# A helical minibinder against the strand surface of Cdc24

The starting design is an 82-residue minibinder that lays two helices across the strands of its target, cell division control protein 24 (Cdc24) of Saccharomyces cerevisiae. All structures and binding effects described here are computational predictions, not laboratory measurements.

Target sequence: GPLGSILFRISYNNNSNNTSSSEIFTLLVEKVWNFDDLIMAINSKISNTHNNNISPITKIKYQDEDGDFVVLGSDEDWNVAKEMLAENNEKFLNIRLY

Starting design: SDAIIEFARILEEKAPVSTADRITEALIRLFEQKHPHVDRIAEELSRIARQGASLGEMELWARALEEAARTGDSERLRRVLN

Modelled complex:
């Protein structure tokens, strides 16, 4: 149900490429998912959403409460992100793909 | 908010991917802007979507929400909800 879900707002890191990096995708994820589940869901969303101009993902970051992007690369990183969201009573997480 | 999450789940079932993303993003933007009725809007649109909404109707929702988020003008959104 919605109590166990988080909405990812996903954008690409703009490394001076003027591509579709300004686009934001949304992705519903479940708090019970592990990091591998997140990766599979993100890749599936990319395949379903737009053309195949997008490079393979090498790194994922999330935006913390200070506005800084922090690496999301493990189950432990995912748990830290979820704790941050819970402490701030938030269900939306800004994700940047590299 | 829980209302936006629930509506996003309904849109995953009922709308094309791009339309669902546009609607969901616009609602999140309105939420971040502290729009006073965002949860009620999400609940009402969820109700309509469950009863059956055409793709044309959902496109109108996307445009109305995007306009409200971009400009603060909710007139088109008000018309869509009535």
């Amino acid at each position: 149900g919605p109590l166990g879900s988080i909405l990812f707002r996903i954008s690409y890191n703009n490394n001076s490429n003027n591509t579709s990096s300004s686009e934001i995708f949304t992705l519903l994820v479940e708090k019970v998912w592990n990091f591998d589940d997140l990766i599979m869901a993100i890749n599936s969303k990319i395949s379903n959403t737009h053309n195949n101009n997008i490079s393979p993902i090498t790194k994922i970051k999330y935006q913390d409460e200070d506005g800084d992007f922090v690496v999301l690369g493990s189950d432990e990183d995912w748990n830290v992100a979820k704790e941050m969201l819970a402490e701030n009573n938030e269900k939306f997480l800004n994700i940047r793909l590299y | 908010s829980d209302a936006i999450i629930e509506f996003a789940r309904i849109l995953e079932e009922k709308a094309p991917v791009s339309t669902a993303d546009r609607i969901t993003e616009a609602l999140i933007r309105l939420f971040e802007q502290k729009h006073p009725h965002v949860d009620r809007i999400a609940e009402e649109l969820s109700r309509i979507a469950r009863q059956g909404a055409s793709l044309g109707e959902m496109e109108l929702w996307a445009r109305a929400l995007e306009e409200a988020a971009r400009t603060g003008d909710s007139e088109r959104l008000r018309r869509v909800l009535n």

On binder helix 1, I4, I5 and A8 cover a hydrophobic patch that includes target L7, L28 and F92, while binder D2 and R9 form salt bridges with target K91 and E30. Helix 2 brings T24, I28 and F31 to the same patch. Its D21 engages target T26 and K45, and its E25 and E32 pair with target R9.

Each mutant is made from the baseline, the best design so far, and compared with it. Mutated positions always belong to the binder.

## The strand surface beneath both helices

The first mutant changes E to D at position 25 and I to M at position 28. E25 touches target R9 and I24, and I28 rests on target R9 and F92. Predicted binding is improved, and both mutations enter the baseline. D25 preserves the old contacts, while the flexible methionine also reaches target L7, perhaps filling the patch better. Binder I5 loses its packing against target L7 and L28.

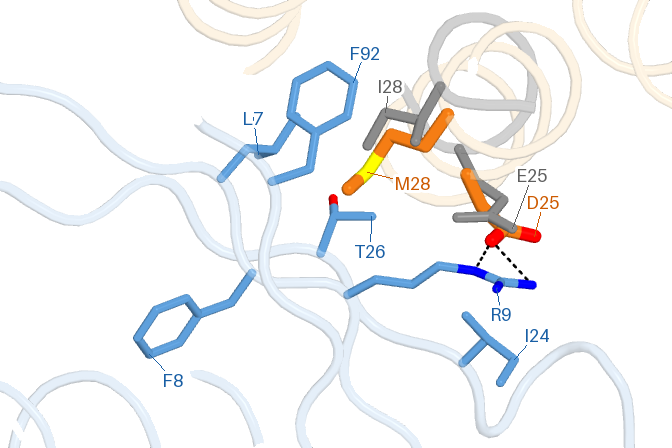
E to D at position 25 and I to M at position 28, with old side chains gray, new ones orange and target residues, including L7, R9 and F92, blue. These views use one predicted model apiece and draw its polar contacts as dashes; the description keeps to bonds found in a majority of the models.

Next, E to D at position 6 accompanies D to Q at position 21. E6 only grazes target P2, whereas D21 lies against target F25, hydrogen-bonds to target T26 and pairs with target K45. The mutant is predicted to bind far worse. D6 has no stable partner and Q21 retains only the packing, so the lost polar bonds are a likely cause.

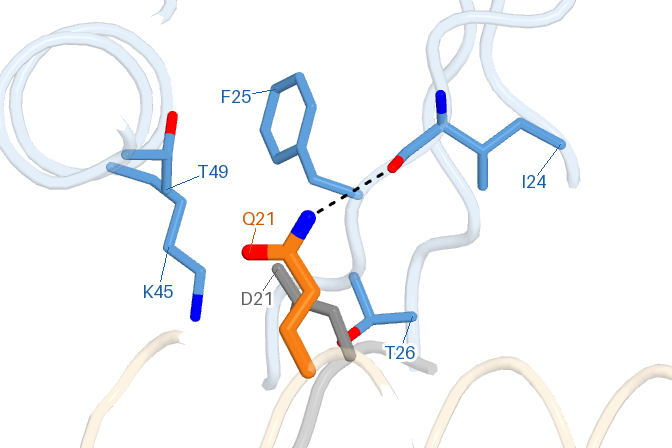
D to Q at position 21, beside target F25, T26 and K45.

I to Y at position 5 replaces a residue touching target S5, K91 and F92, and D to N at position 21 alters the partner of target K45. Predicted binding is sharply reduced. No reliable pose emerges, leaving tyrosine's bulk and the missing charge as possible explanations.

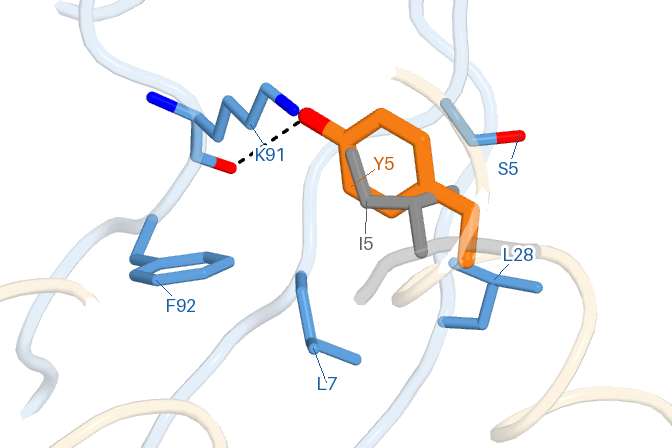
I to Y at position 5, among target S5, L7, L28, K91 and F92.

E to L at position 6 and E to R at position 12 change residues that skim target P2 and L28. The pair is predicted to be very damaging. The binder cannot be placed with confidence, so contacts offer no explanation, although the shift toward positive charge may matter.

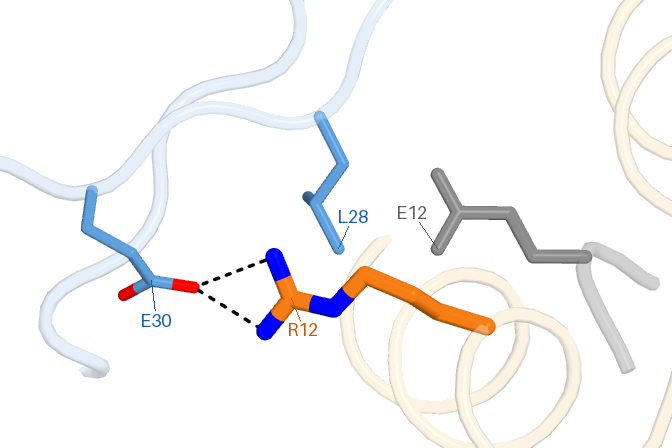
E to R at position 12, near target L28 and E30.

## The rim around target K91 and F92

D to A at position 2 comes with E to L at position 32. D2 forms the salt bridge to target K91, and E32 now only brushes target N94. Predicted binding falls steeply. A2 merely grazes target P2 and L32 has no lasting contact. Losing the bridge, along with binder A8's packing against target L7, may outweigh contacts gained by binder I5 and R9.

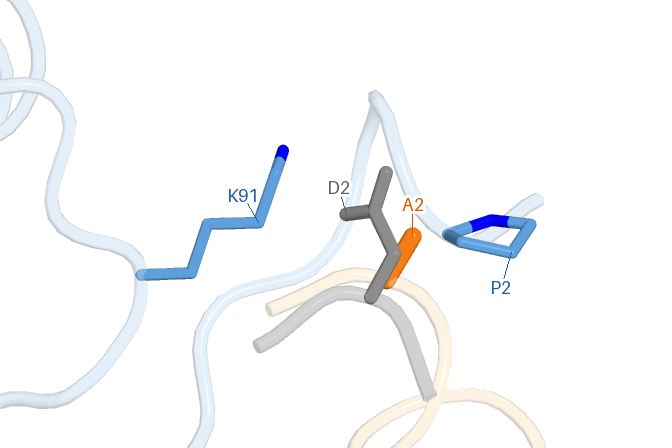
D to A at position 2, with target P2 and K91.

I to K at position 4, where isoleucine leans on target F92, is combined with E to K at position 32, near target N94. This mutant is predicted to bind much worse. Its pose is uncertain, but one lysine may put charge against a hydrophobic ring while the other may repel target R9.

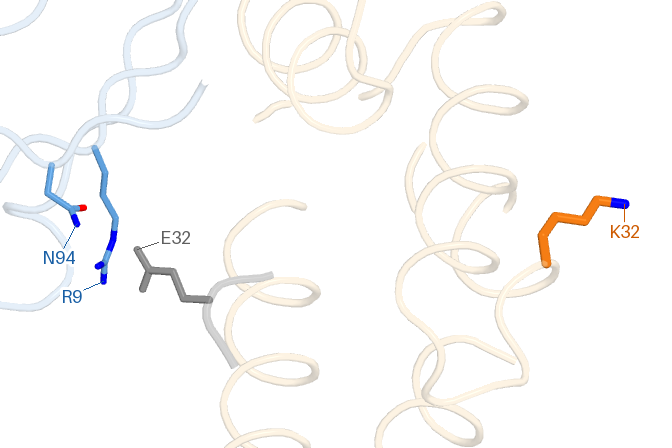
E to K at position 32, overlaid on the baseline pose near target R9 and N94.

E to L at position 12 and F to W at position 31 alter a faint contact with target L28 and packing against target F92. Predicted binding is reduced. L12 does settle against target L28, and W31 adds target E90, but binder A8 leaves target L7. Extra contact at the rim may come at the expense of the central fit.

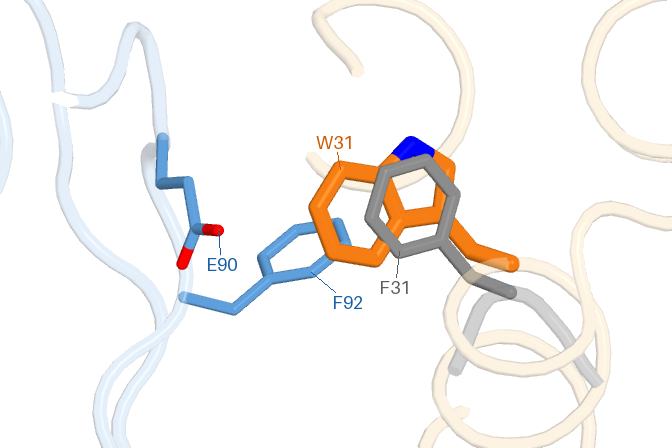
F to W at position 31, beside target E90 and F92.

At the same sites, E to D at position 12 and F to D at position 31 are predicted to be tolerated, and the baseline stays. D12 still skims target L28 and D31 still meets target F92, suggesting that position 31 does not require an aromatic ring.

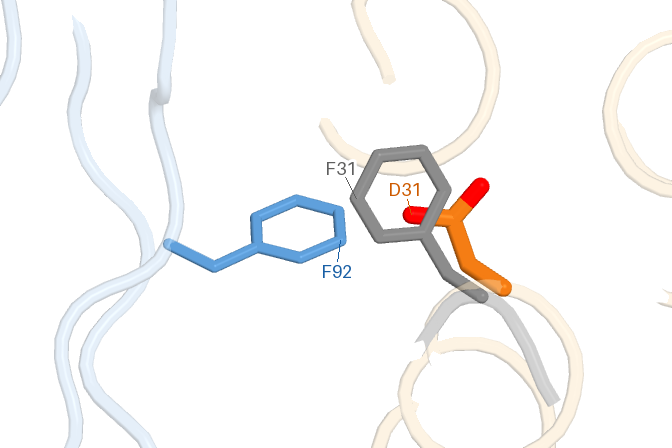
F to D at position 31, against target F92.

S to L at position 1 and E to W at position 6 enlarge residues in light contact with the target, the first at K91 and F92, the second at P2. The result is a large reduction in predicted binding. Both new side chains pack against those neighbours, but binder I4 and I5 lose target F92 and binder A8 loses target L7, as though the bulk displaces helix 1.

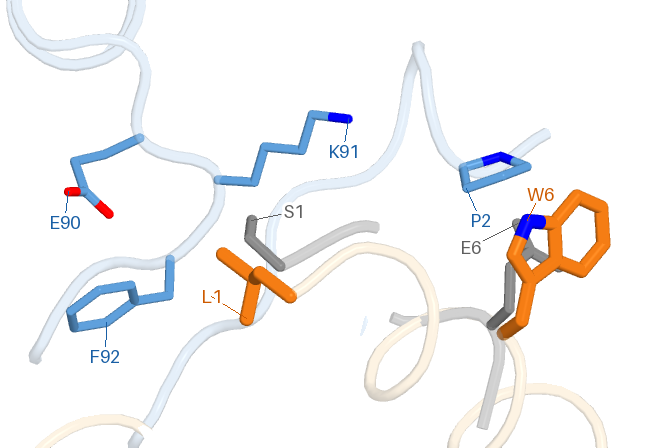
S to L at position 1 and E to W at position 6, with target P2, K91 and F92.

D to H at position 2 and F to W at position 31 replace partners of target K91 and F92. Together they are predicted to be strongly damaging. H2 touches target L3 and K91 without a salt bridge, W31 again touches target E90 and F92, and binder A8 again loses target L7. Packing seems a poor substitute for the charge pair, though tryptophan may share the blame.

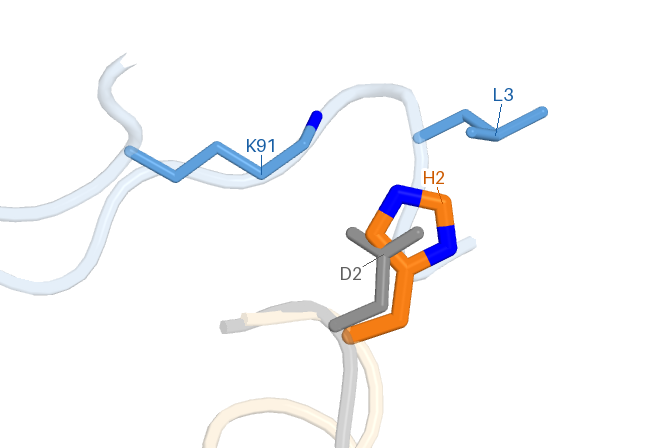
D to H at position 2, near target L3 and K91.

## The central patch and its polar flanks

I to K at position 5 changes the residue against target S5, K91 and F92, and E to S at position 12 changes one just reaching target L28. Predicted binding is greatly reduced. There is no dependable pose, but burying lysine beside the hydrophobic patch would plausibly be costly.

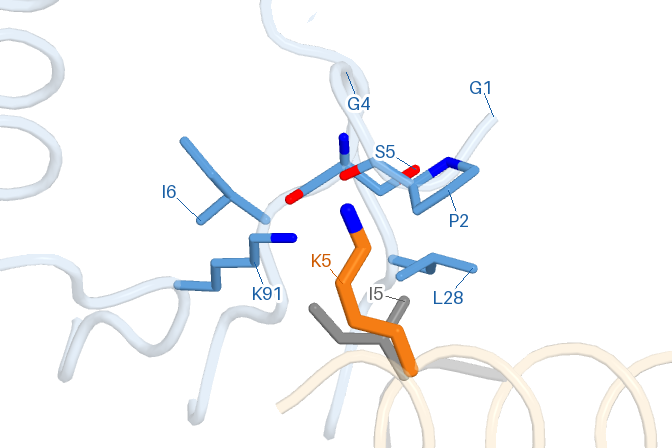
I to K at position 5, overlaid on the baseline pose near target S5, L28 and K91.

T to A at position 24 trims a residue lying on target L7 and T26, while I to R at position 48 alters a helix 3 site with no regular target contact. Predicted binding is essentially unchanged, and neither mutation is kept. A24 holds only target T26, and R48 remains unengaged. Binder I5 regains target L7 and L28, which may compensate.

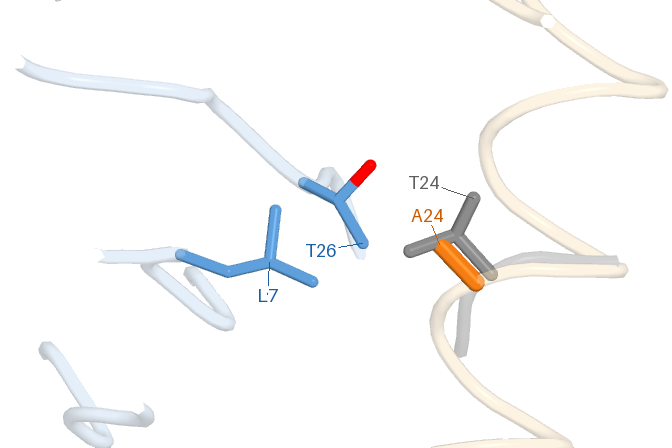
T to A at position 24, with target L7 and T26.

E to Y at position 6, on the fringe of target P2, is paired with D to L at position 21, the partner of target F25, T26 and K45. The mutant is predicted to bind far worse. No pose is trustworthy, but leucine's side chain can supply neither aspartate's hydrogen bond nor its salt bridge.

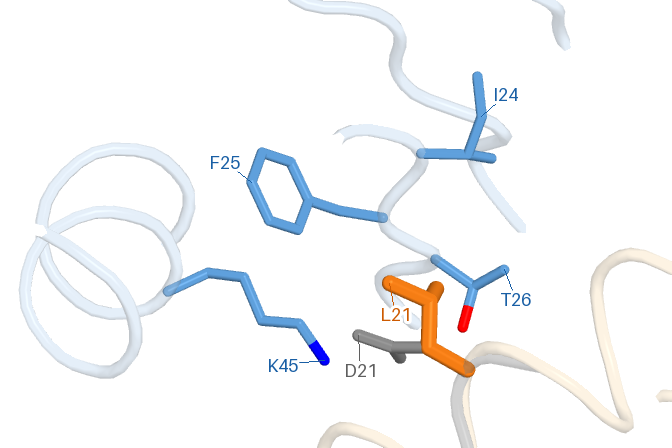
D to L at position 21, overlaid on the baseline pose beside target F25, T26 and K45.

S to I at position 1 and I to Q at position 4 replace a serine grazing target K91 and F92 and an isoleucine resting on the latter. Predicted binding drops markedly. I1 packs against both, but Q4 has no steady partner, and binder I5 and A8 lose target F92 and L7, respectively. New contacts from binder E32 apparently cannot offset this loosening of helix 1.

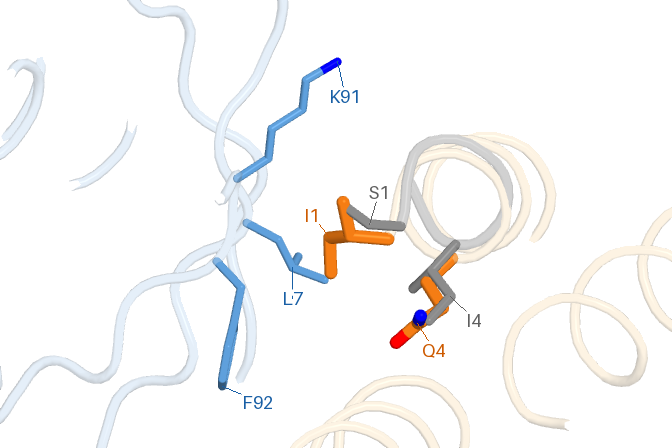
S to I at position 1 and I to Q at position 4, with target L7, K91 and F92.

T to L at position 24 and F to H at position 31 change the residues over target L7 and T26 and over target F92. The combination is predicted to be advantageous and becomes the baseline. L24 keeps both partners, H31 keeps target F92 while hydrogen-bonding to target E90, and binder I5 gains target I6, L7 and L28. A more hydrophobic centre and a more polar rim may both contribute.

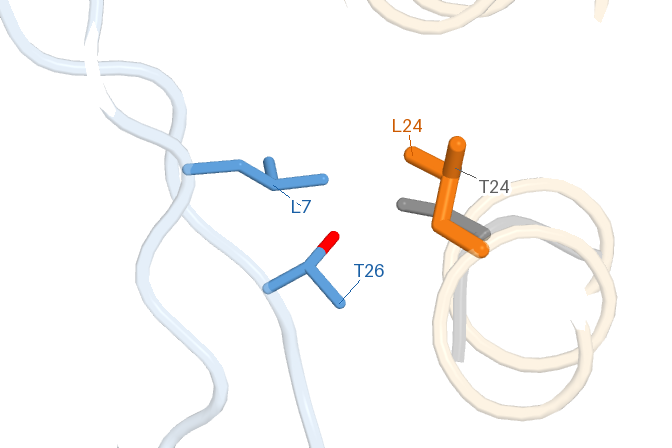
T to L at position 24, over target L7 and T26.

D to E at position 21 is tested with M to L at position 28. D21 now bonds to both the backbone and side chain of target T26, and M28 spans target L7, R9, T26 and F92. Predicted binding is much reduced. E21 keeps the bridge to target K45 and bonds to target H50, but both new residues lose target T26, and binder L24 loses target L7. Length and shape therefore seem to matter even when charge is conserved.

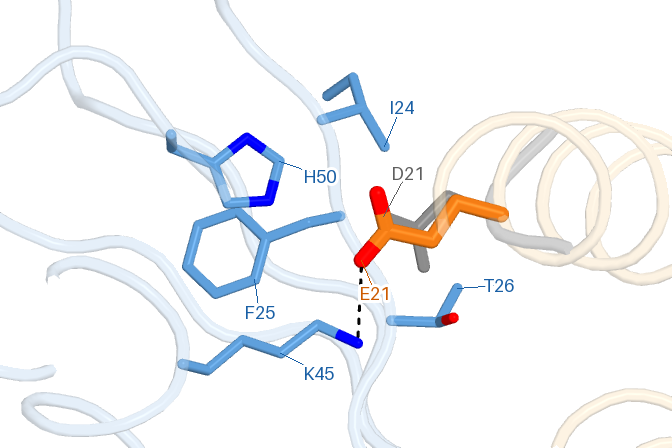
D to E at position 21, among target F25, T26, K45 and H50.

R to N at position 9 accompanies L to I at position 24. Binder R9 hydrogen-bonds to target G1 and S5, lies on target L28 and pairs with target E30, while binder L24 covers target L7 and T26. This mutant is predicted to bind worse. The isoleucine keeps both partners, but N9 retains only target L28. Asparagine probably lacks the reach and charge for the polar network, although shifts in nearby packing may also count.

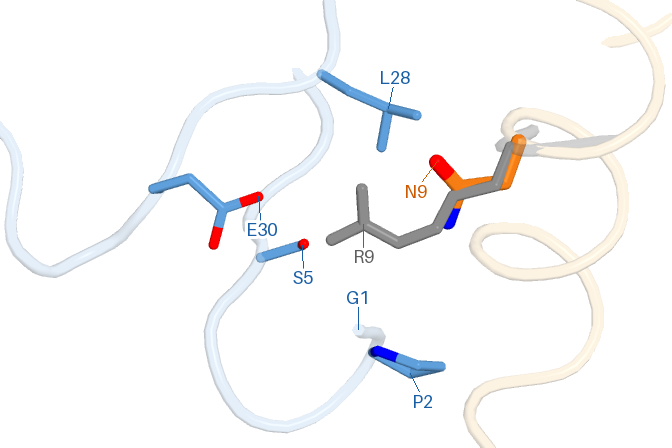
R to N at position 9, near target G1, S5, L28 and E30.

## The interface as a whole

The best design carries T to L at position 24, E to D at position 25, I to M at position 28 and F to H at position 31. It is predicted to bind far better than the starting design, with a confidently modelled interface.

Final design: SDAIIEFARILEEKAPVSTADRILDALMRLHEQKHPHVDRIAEELSRIARQGASLGEMELWARALEEAARTGDSERLRRVLN

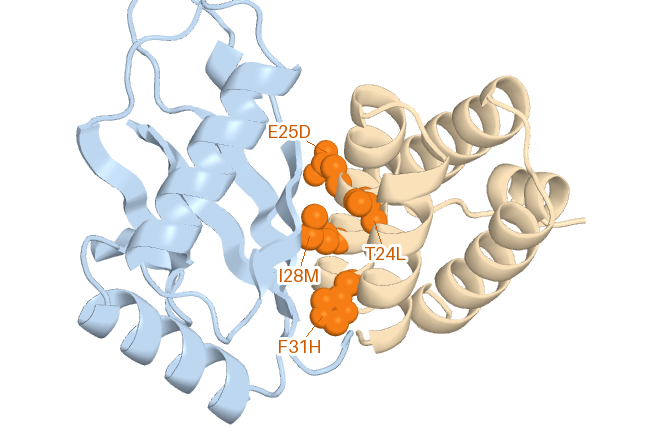
The final complex, with the target pale blue, the binder pale orange and the side chains that differ from the start as orange spheres.

Because the mutations come in pairs, preferences at single positions remain inferences. The predictions favor hydrophobic binder residues I4, I5, A8, L24 and M28 over target L7, L28 and F92. Around them, they favor complementary charges: aspartate at position 2 for target K91, arginine at 9 for target E30, aspartate at 25 for target R9 and, especially, aspartate at 21 for target T26 and K45. Position 31 accepts polar side chains, with histidine able to bond to target E90.

The predictions disfavor polar or charged residues at positions 4 and 5, bulk at position 1, tryptophan at 31 and even conservative replacement of D21. Binder E6 also seems best retained despite its slight contact, since every mutant that alters it fares far worse. Above all, they argue against adding contacts at the rim when this loosens helix 1 from the central patch.